# Fitting an antibody to the cysteine loop of CopZ

A cysteine in a short loop is the landmark of this site. It belongs to the copper-binding Cys-X-X-Cys motif of the target, the copper chaperone CopZ from Lactobacillales.

Target sequence: MKETFTVNRMTCKHCAARVEEGINTLEGIQKVKVNLKKNQATVKFDESTVDLETIKNKVKETGYEVEV

Starting antibody Fv: VH: QVQLQQSGPRLVRPSQTLSLTCAISGDSVGSDLAGWSWIRQSPSRGLEWLGRTVYNGIWLNDYAVSVKSRITVNPDTSRNQFTLQLNSVTPEDTALYYCARYLNDDEGITDALYYWGQGTLVTVSS VL: QSALTQPASVSGSPGQSITISCTGTSSDVVLLKFVSWYQQHPDKAPKVLLYEASKRASGVSSRFSGSKSGNTASLTISGLQAEDQADYHCSSVIGGDSLVFGGGTKLTVL

This is the structural model for those sequences.
């Protein structure tokens, strides 16, 4: 399953790396791509193992705002 | 060519507020994704990053945990400068203070401080 | 202690290569790929040499190179020259957007 969602307050290149690192700690994540210019994360994942809400919560724990 | 010129008092009494100014030429403090920072250096603590401000549609500030309760970094677009305000100083705040601008590359704002002010030695003493 | 540990001093002779290490000591050091290196001569502001572990800042000699392995970033100076005698600082990010510096390394050129 592939989903794109908004991540606010990312200003720098290490911000994107932190979001990617955080999401990649979850079981069932296949691919993560962050676009700084668009304030977006795109995640490919196995929806039988992890859901989008869990992914969004991980991003919030990393310290960034996620648009619902 | 970006240049940073510091000004401010060199002696501050304990419990008072330390205020320093960094005047910018060759750039605008409000430039998109321009990051502006304060750093200090002392023999006992080495280089310490204090905080920054960045404009990205809104002003975003980040502060070092050690000073977070006492510090404010303020941009001033009308004078093209940014300031450090550090409240409730003690002799342990005695240091050489620098302002700096982050390096941007083709991909955006980096974590590197490329342009530096000349430094201001601030003594906190009775 | 800083979250980044550097040796207090290193030395080398002109023409040699030397390496300065920068080792993370906190789980909160984000990624060694965001390590920057600064050179500081006496009574001067630091000057950035490298950023993102291995990228050279504008105007910096190719004698300065950077790498990382495991929890350690390294600055290598080849063809050592007398004017390379200075303090060298590494930095990286912690806790999201906070920058931290290592304790610094004094390079002596003998």
């Amino acid at each position: 399953m592939k989903e794109t969602f908004t991540v606010n307050r990312m200003t720098c290149k290490h911000c994107a790396a932190r979001v990617e690192e955080g999401i990649n700690t979850l079981e069932g994540i296949q691919k993560v791509k962050v676009n700084l210019k668009k304030n977006q994360a795109t995640v490919k994942f196995d929806e039988s193992t992890v859901d989008l809400e869990t992914i969004k919560n991980k991003v919030k724990e990393t310290g960034y705002e996620v648009e619902v | 060519q970006v240049q940073l010129q510091q000004s401010g008092p060199r002696l501050v009494r304990p419990s008072q507020t330390l205020s320093l100014t960094c005047a910018i030429s060759g750039d605008s403090v409000g430039s998109d994704l321009a990051g502006w920072s304060w750093i200090r250096q002392s023999p006992s603590r080495g280089l310490e990053w204090l905080g920054r401000t960045v404009y990205n549609g809104i002003w975003l500030n980040d502060y070092a945990v050690s000073v977070k309760s006492r510090i404010t970094v303020n941009p001033d677009t009308s004078r093209n400068q940014f300031t450090l305000q550090l409240n409730s100083v003690t002799p342990e705040d005695t240091a050489l203070y620098y302002c700096a601008r982050y390096l941007n590359d083709d991909e955006g704002i980096t974590d590197a401080l490329y342009y530096w002010g000349q430094g201001t030695l601030v003594t906190v003493s009775s | 202690q800083s979250a980044l540990t550097q040796p207090a001093s290193v030395s080398g002779s002109p023409g040699q290569s030397i390496t300065i290490s920068c080792t993370g000591t906190s789980s909160d050091v984000v990624l060694l790929k965001f390590v920057s290196w600064y050179q500081q001569h006496p009574d001067k502001a630091p000057k950035v040499l490298l950023y993102e572990a291995s990228k050279r800042a504008s105007g910096v000699s190719s004698r300065f190179s950077g790498s990382k392995s495991g929890n350690t970033a390294s600055l290598t100076i080849s063809g050592l020259q007398a004017e390379d005698q200075a303090d060298y600082h590494c930095s990286s990010v912690i806790g999201g957007d906070s920058l931290v510096f290592g304790g610094g390394t004094k390079l002596t050129v003998l």

All structures and binding effects described here came from computational prediction, not from experiment. Antibody residues carry H: or L: for the heavy or light chain, and target residues have no prefix. Numbering runs sequentially along each chain rather than following an antibody scheme.

## The light-chain loops and CDR-H3

When L:Gly95Asp was applied to CDR-L3, predicted binding stayed flat. Neither the starting design nor this mutant could be placed reliably on CopZ, so the new carboxylate had no identifiable partner. The glycine was kept.

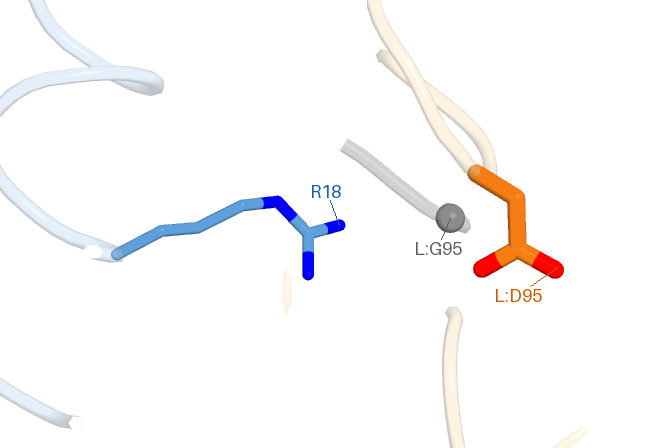
L:Gly95Asp is shown with Arg18, with the old residue gray, the new one orange and the target's blue. Throughout, dashed lines are the polar contacts of just the one model drawn; the text follows the consensus of the predictions, so the two can differ.

The mutant with H:Asp111Ser in CDR-H3 and L:Leu31Ile, L:Lys33Phe and L:Phe34Asn in CDR-L1 was expected to bind less avidly than the start. It removed charges and shifted an aromatic ring along CDR-L1, but its placement was too uncertain for contacts to explain the decline.

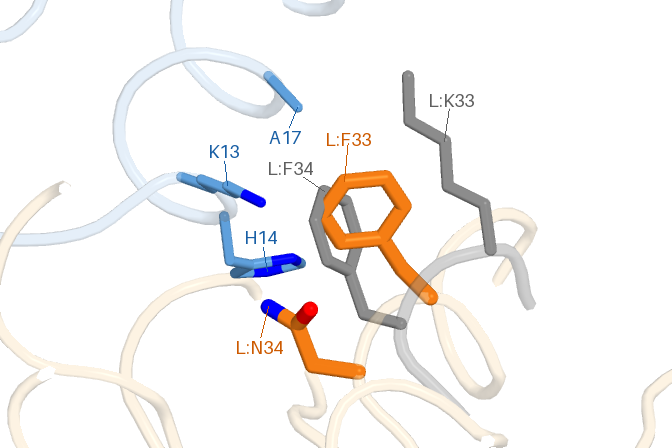
L:Phe34Asn and L:Lys33Phe are shown with Lys13, His14 and Ala17.

As a variant of the start, L:Val30Tyr was predicted to be about equally effective. It did settle into a defined position, with the CDR-L1 tyrosine against Glu21 on the target's helix, but that contact brought no clear advantage and valine stayed.

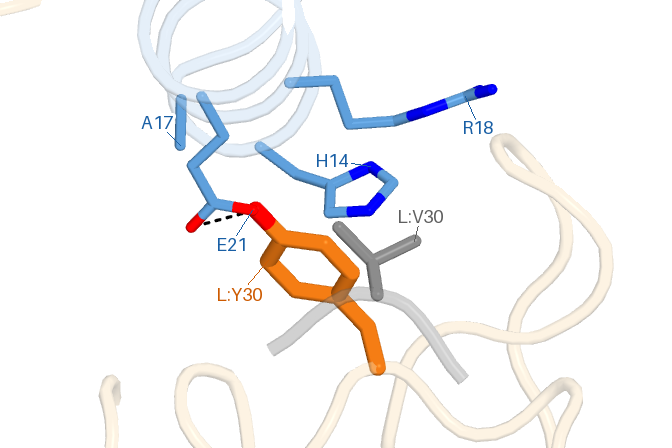
L:Val30Tyr is shown with His14, Ala17, Arg18 and Glu21.

The mutant combining H:Glu107Ser, L:Phe34Ile, L:Glu52Phe and L:Asp97Leu had a looser modelled grip than the start. No dependable complex emerged. Stripping acids from CDR-H3, CDR-L2 and CDR-L3 may have suited this lysine-rich target poorly, although the lost CDR-L1 ring could also have mattered.

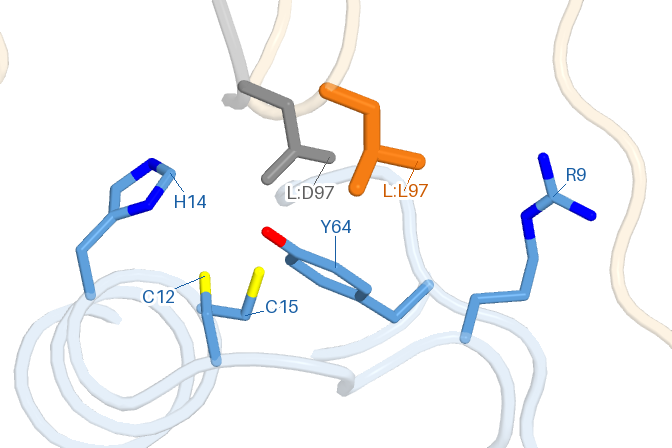
L:Asp97Leu is shown with Arg9, Cys12, His14, Cys15 and Tyr64.

## Around Leu36 and His14

With H:Leu33Met in place in CDR-H1, predicted binding rose. The antibody now took a definite position, with the methionine resting on Leu36. A longer, unbranched side chain plausibly reached this hydrophobic partner more easily. This mutant became the best design so far.

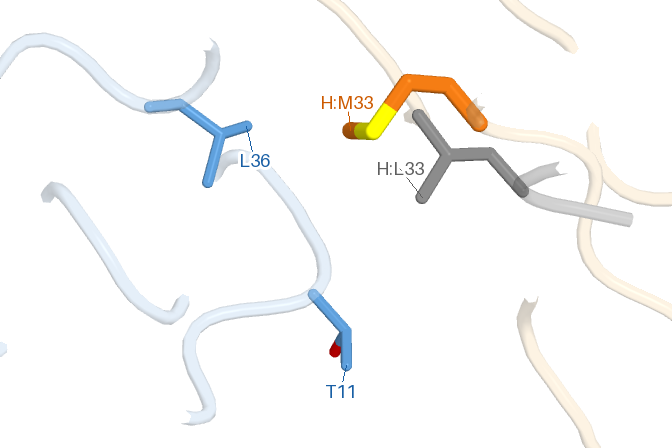
H:Leu33Met is shown with Thr11 and Leu36.

When H:Asn56Ser, H:Asn61Glu, H:Gly108Trp and L:Val93His were applied to that design, computed binding went down. Beforehand, H:Asn56 had hydrogen-bonded to the Met10 backbone, L:Val93 had lain against His14, and H:Asn61 and H:Gly108 had grazed Arg9 and Lys13, respectively. Afterward the placement was uncertain. Crowding by tryptophan was one possible cause, and the whole set was dropped.

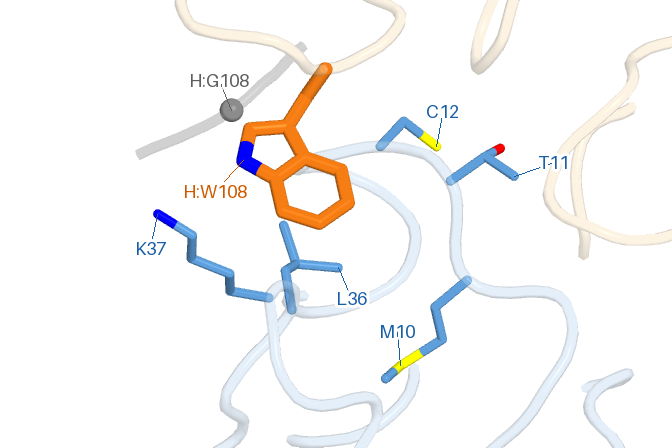
H:Gly108Trp is shown with Met10, Thr11, Cys12, Leu36 and Lys37.

The antibody with L:Val93Thr in CDR-L3 was expected to bind more avidly than the best design so far. Threonine, shaped like valine but polar, kept the packing against His14 and added a hydrogen bond to it through its own backbone. Elsewhere, H:Asn56 gained a hydrogen bond to Asn39, and L:Val30 met Ala17 and Glu21, suggesting that the interface had reseated. The replacement was carried forward.

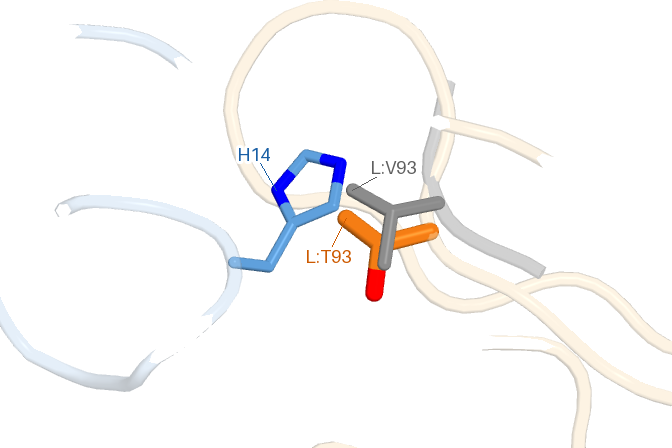
L:Val93Thr is shown with His14.

## The cysteine loop and the adjoining helix

As a variant of that design, H:Ile109Trp was predicted to be about as effective a binder. Like isoleucine, this CDR-H3 tryptophan touched Cys12 and bonded backbone to backbone with Lys13. It also reached His14 and Thr11, hydrogen-bonding to the latter. However, H:Arg52 lost its hydrogen bond to Thr11, and H:Asn56 lost those to Met10 and Asn39. Gains and losses apparently cancelled, and isoleucine stayed.

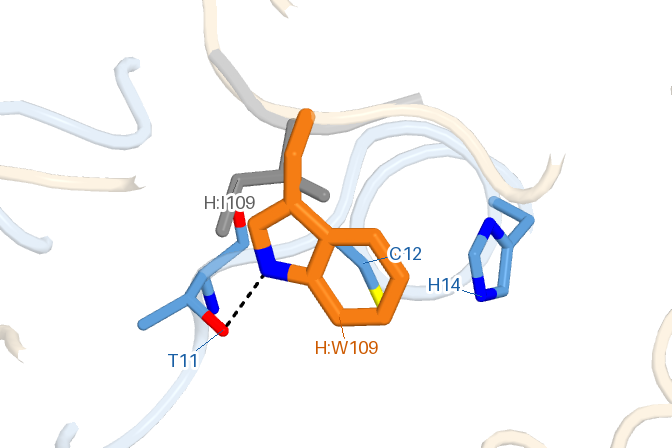
H:Ile109Trp is shown with Thr11, Cys12 and His14.

The mutant carrying H:Val54Ser, H:Asn56Thr, H:Asp105Glu and H:Gly108Asp had a far looser predicted grip than before. H:Val54 had covered Thr11, H:Asn56 had bonded to Met10 and Asn39, H:Asp105 had formed a salt bridge with Lys13, and H:Gly108 had brushed Lys13, Leu36 and Lys37. The mutant had no reliable placement and was discarded. Extra negative charge near lysines apparently could not offset the combined disturbance.

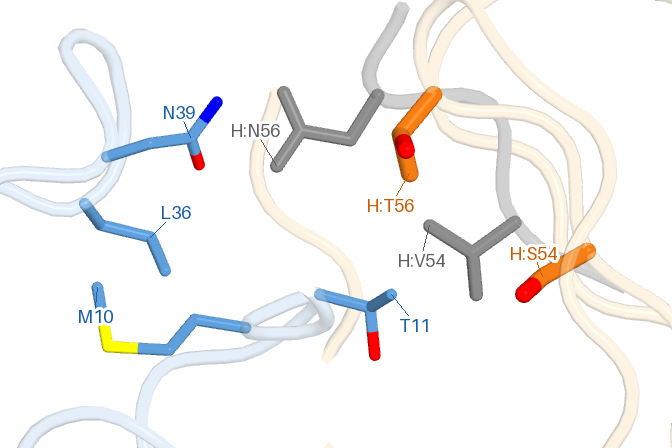
H:Asn56Thr and H:Val54Ser are shown with Met10, Thr11, Leu36 and Asn39.

With H:Glu107Trp, L:Val29Ser, L:Val30Arg and L:Asp97Met in place, computed binding fell steeply, and the complex became ill-defined. H:Glu107 had been paired with Lys13 in a salt bridge, both valines had leaned on the helix at Glu21, and L:Asp97 had skimmed Thr11 and Cys15. Losing the charge pair or the nonpolar packing could have explained this, and none of the set was kept.

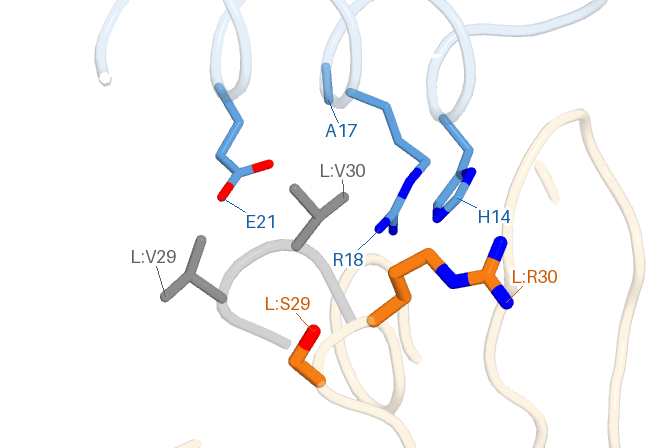
L:Val30Arg and L:Val29Ser, laid onto the earlier design's pose, are shown with His14, Ala17, Arg18 and Glu21.

When L:Phe34Leu was applied, predicted binding went down sharply. The phenyl ring had spanned Lys13, His14 and Ala17, whereas the leucine mutant found no settled position. Hydrophobicity alone seemed insufficient without a broad, flat ring, consistent with the earlier mutants carrying asparagine or isoleucine here. Phenylalanine stayed.

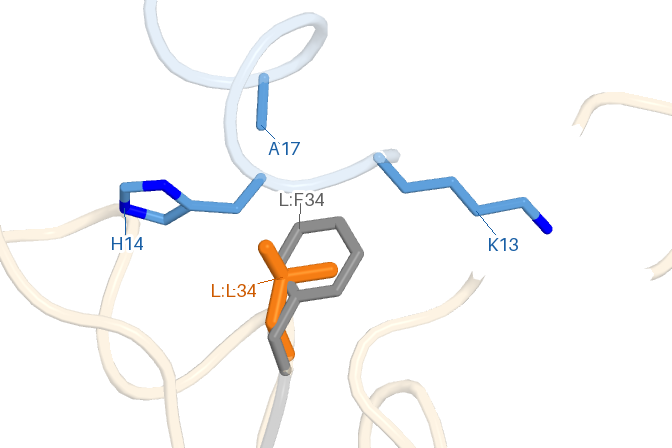
L:Phe34Leu is shown with Lys13, His14 and Ala17.

## The heavy-chain face, from Arg9 to Asn39

The antibody with H:Asn56Lys and H:Leu60Phe in CDR-H2 was expected to bind more avidly than the best design so far. Lysine preserved the hydrogen bonds to the Met10 backbone and Asn39 and added one to the Leu36 backbone, probably because its long arm could carry a donor between them. Phenylalanine lay on Arg9 and Thr11, as leucine had. Both replacements were adopted, their separate contributions unresolved.

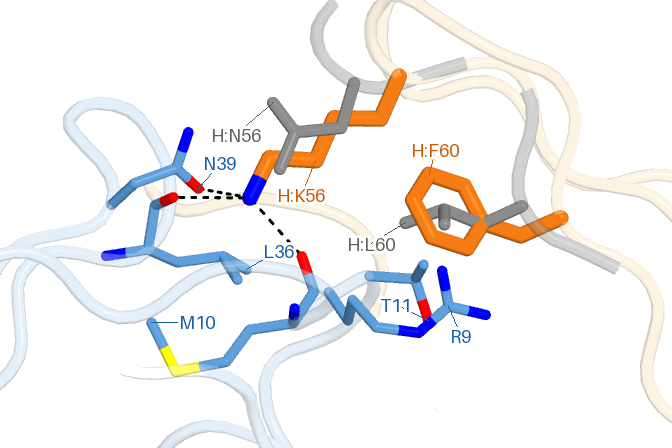
H:Asn56Lys and H:Leu60Phe are shown with Arg9, Met10, Thr11, Leu36 and Asn39.

As a variant of that design, the mutant combining H:Ile109Met, H:Asp111Glu, L:Leu31Ala and L:Thr93Val was a stronger predicted binder. Methionine maintained the Cys12 contact and the backbone bond with Lys13, while the longer glutamate pressed against His14, which aspartate had scarcely reached. L:31 had no lasting target contact in either form, and the restored L:Val93 still met His14. H:Met33 gained contact with Lys37, though H:Arg52 lost its bond to Thr11. All four replacements were carried forward, with none isolated as the cause.

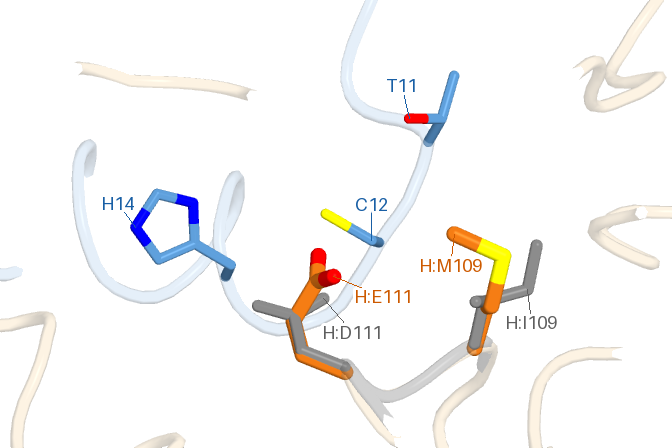
H:Ile109Met and H:Asp111Glu are shown with Thr11, Cys12 and His14.

The mutant with the reversions H:Met33Leu and H:Lys56Asn had a looser modelled grip than before. Leucine still touched Leu36 and Lys37 and even added Thr11, but asparagine lacked the bond to the Leu36 backbone. That pointed tentatively to H:56, and neither reversion was kept.

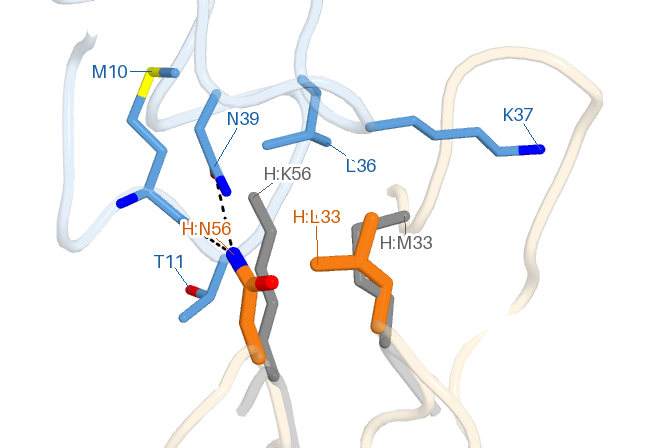
H:Met33Leu and H:Lys56Asn are shown with Met10, Thr11, Leu36, Lys37 and Asn39.

With H:Phe60Tyr in place, predicted binding stayed level. Either ring rested on Arg9 and Thr11, and the added hydroxyl apparently found no partner on the target. Phenylalanine was retained.

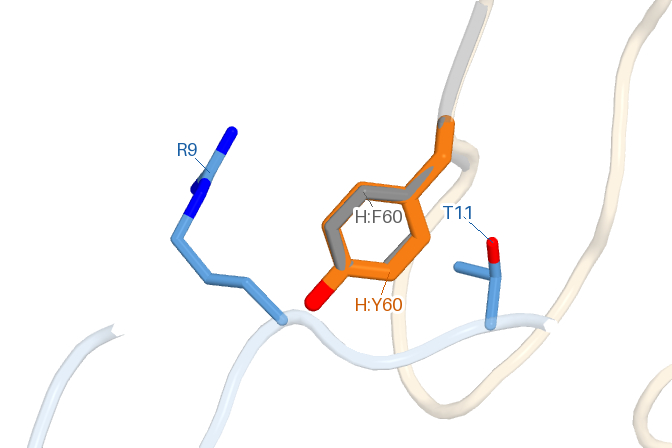
H:Phe60Tyr is shown with Arg9 and Thr11.

When H:Lys56Asn and L:Gly95Asp were applied, computed binding went down. The Leu36 backbone bond vanished again and H:Met33 left Lys37, although L:Asp28 gained a hydrogen bond to His14. Neither residue at L:95 engaged the target consistently, which strengthened the inference that the lysine mattered. The pair was dropped.

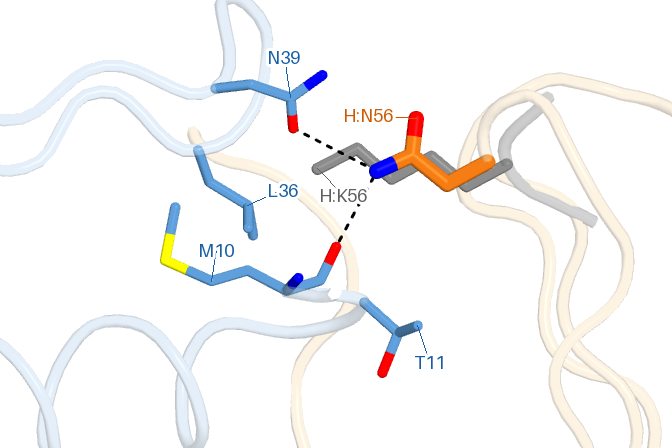
H:Lys56Asn is shown with Met10, Thr11, Leu36 and Asn39.

## The helix at Ala17, Arg18 and Glu21

The antibody with L:Val30Ile was expected to bind about as avidly as the best design so far. Both branched side chains lay against Ala17, Arg18 and Glu21, so the extra carbon seemed to add little. Valine stayed.

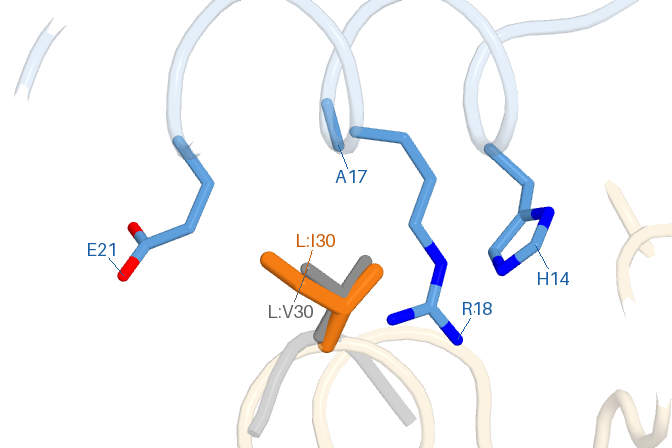
L:Val30Ile is shown with His14, Ala17, Arg18 and Glu21.

## The whole interface

The best design overall differed from the start by H:Leu33Met, H:Asn56Lys, H:Leu60Phe, H:Ile109Met, H:Asp111Glu and L:Leu31Ala. It was predicted to bind far better than the start, through a well-defined interface.

Final antibody Fv: VH: QVQLQQSGPRLVRPSQTLSLTCAISGDSVGSDMAGWSWIRQSPSRGLEWLGRTVYKGIWFNDYAVSVKSRITVNPDTSRNQFTLQLNSVTPEDTALYYCARYLNDDEGMTEALYYWGQGTLVTVSS VL: QSALTQPASVSGSPGQSITISCTGTSSDVVALKFVSWYQQHPDKAPKVLLYEASKRASGVSSRFSGSKSGNTASLTISGLQAEDQADYHCSSVIGGDSLVFGGGTKLTVL

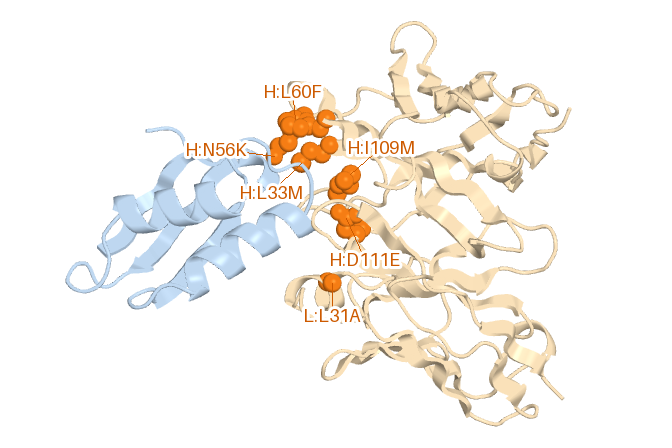
The whole final complex is shown with CopZ pale blue, the antibody pale orange and the side chains that differ from the start as orange spheres.

The predictions favored acids around Lys13, where H:Asp105, H:Glu107 and L:Glu52 formed salt bridges despite the like charge of nearby L:Lys55. They also favored a flat aromatic ring at L:34 across Lys13, His14 and Ala17, and a long hydrogen-bond donor at H:56 reaching Asn39 and the Met10 and Leu36 backbones. Methionine suited H:33 beside Leu36 and Lys37. Cys12 was covered by a hydrophobic residue at H:109, and His14 was flanked by H:Glu111 and a small branched residue at L:93.

Added bulk at L:30, tryptophan at H:109 and a hydroxyl on the H:60 ring brought no predicted benefit. The clearest change to avoid was loss of the L:Phe34 ring. On the evidence of combined replacements, the predictions also disfavored shortening H:56 and disturbing the acids around Lys13.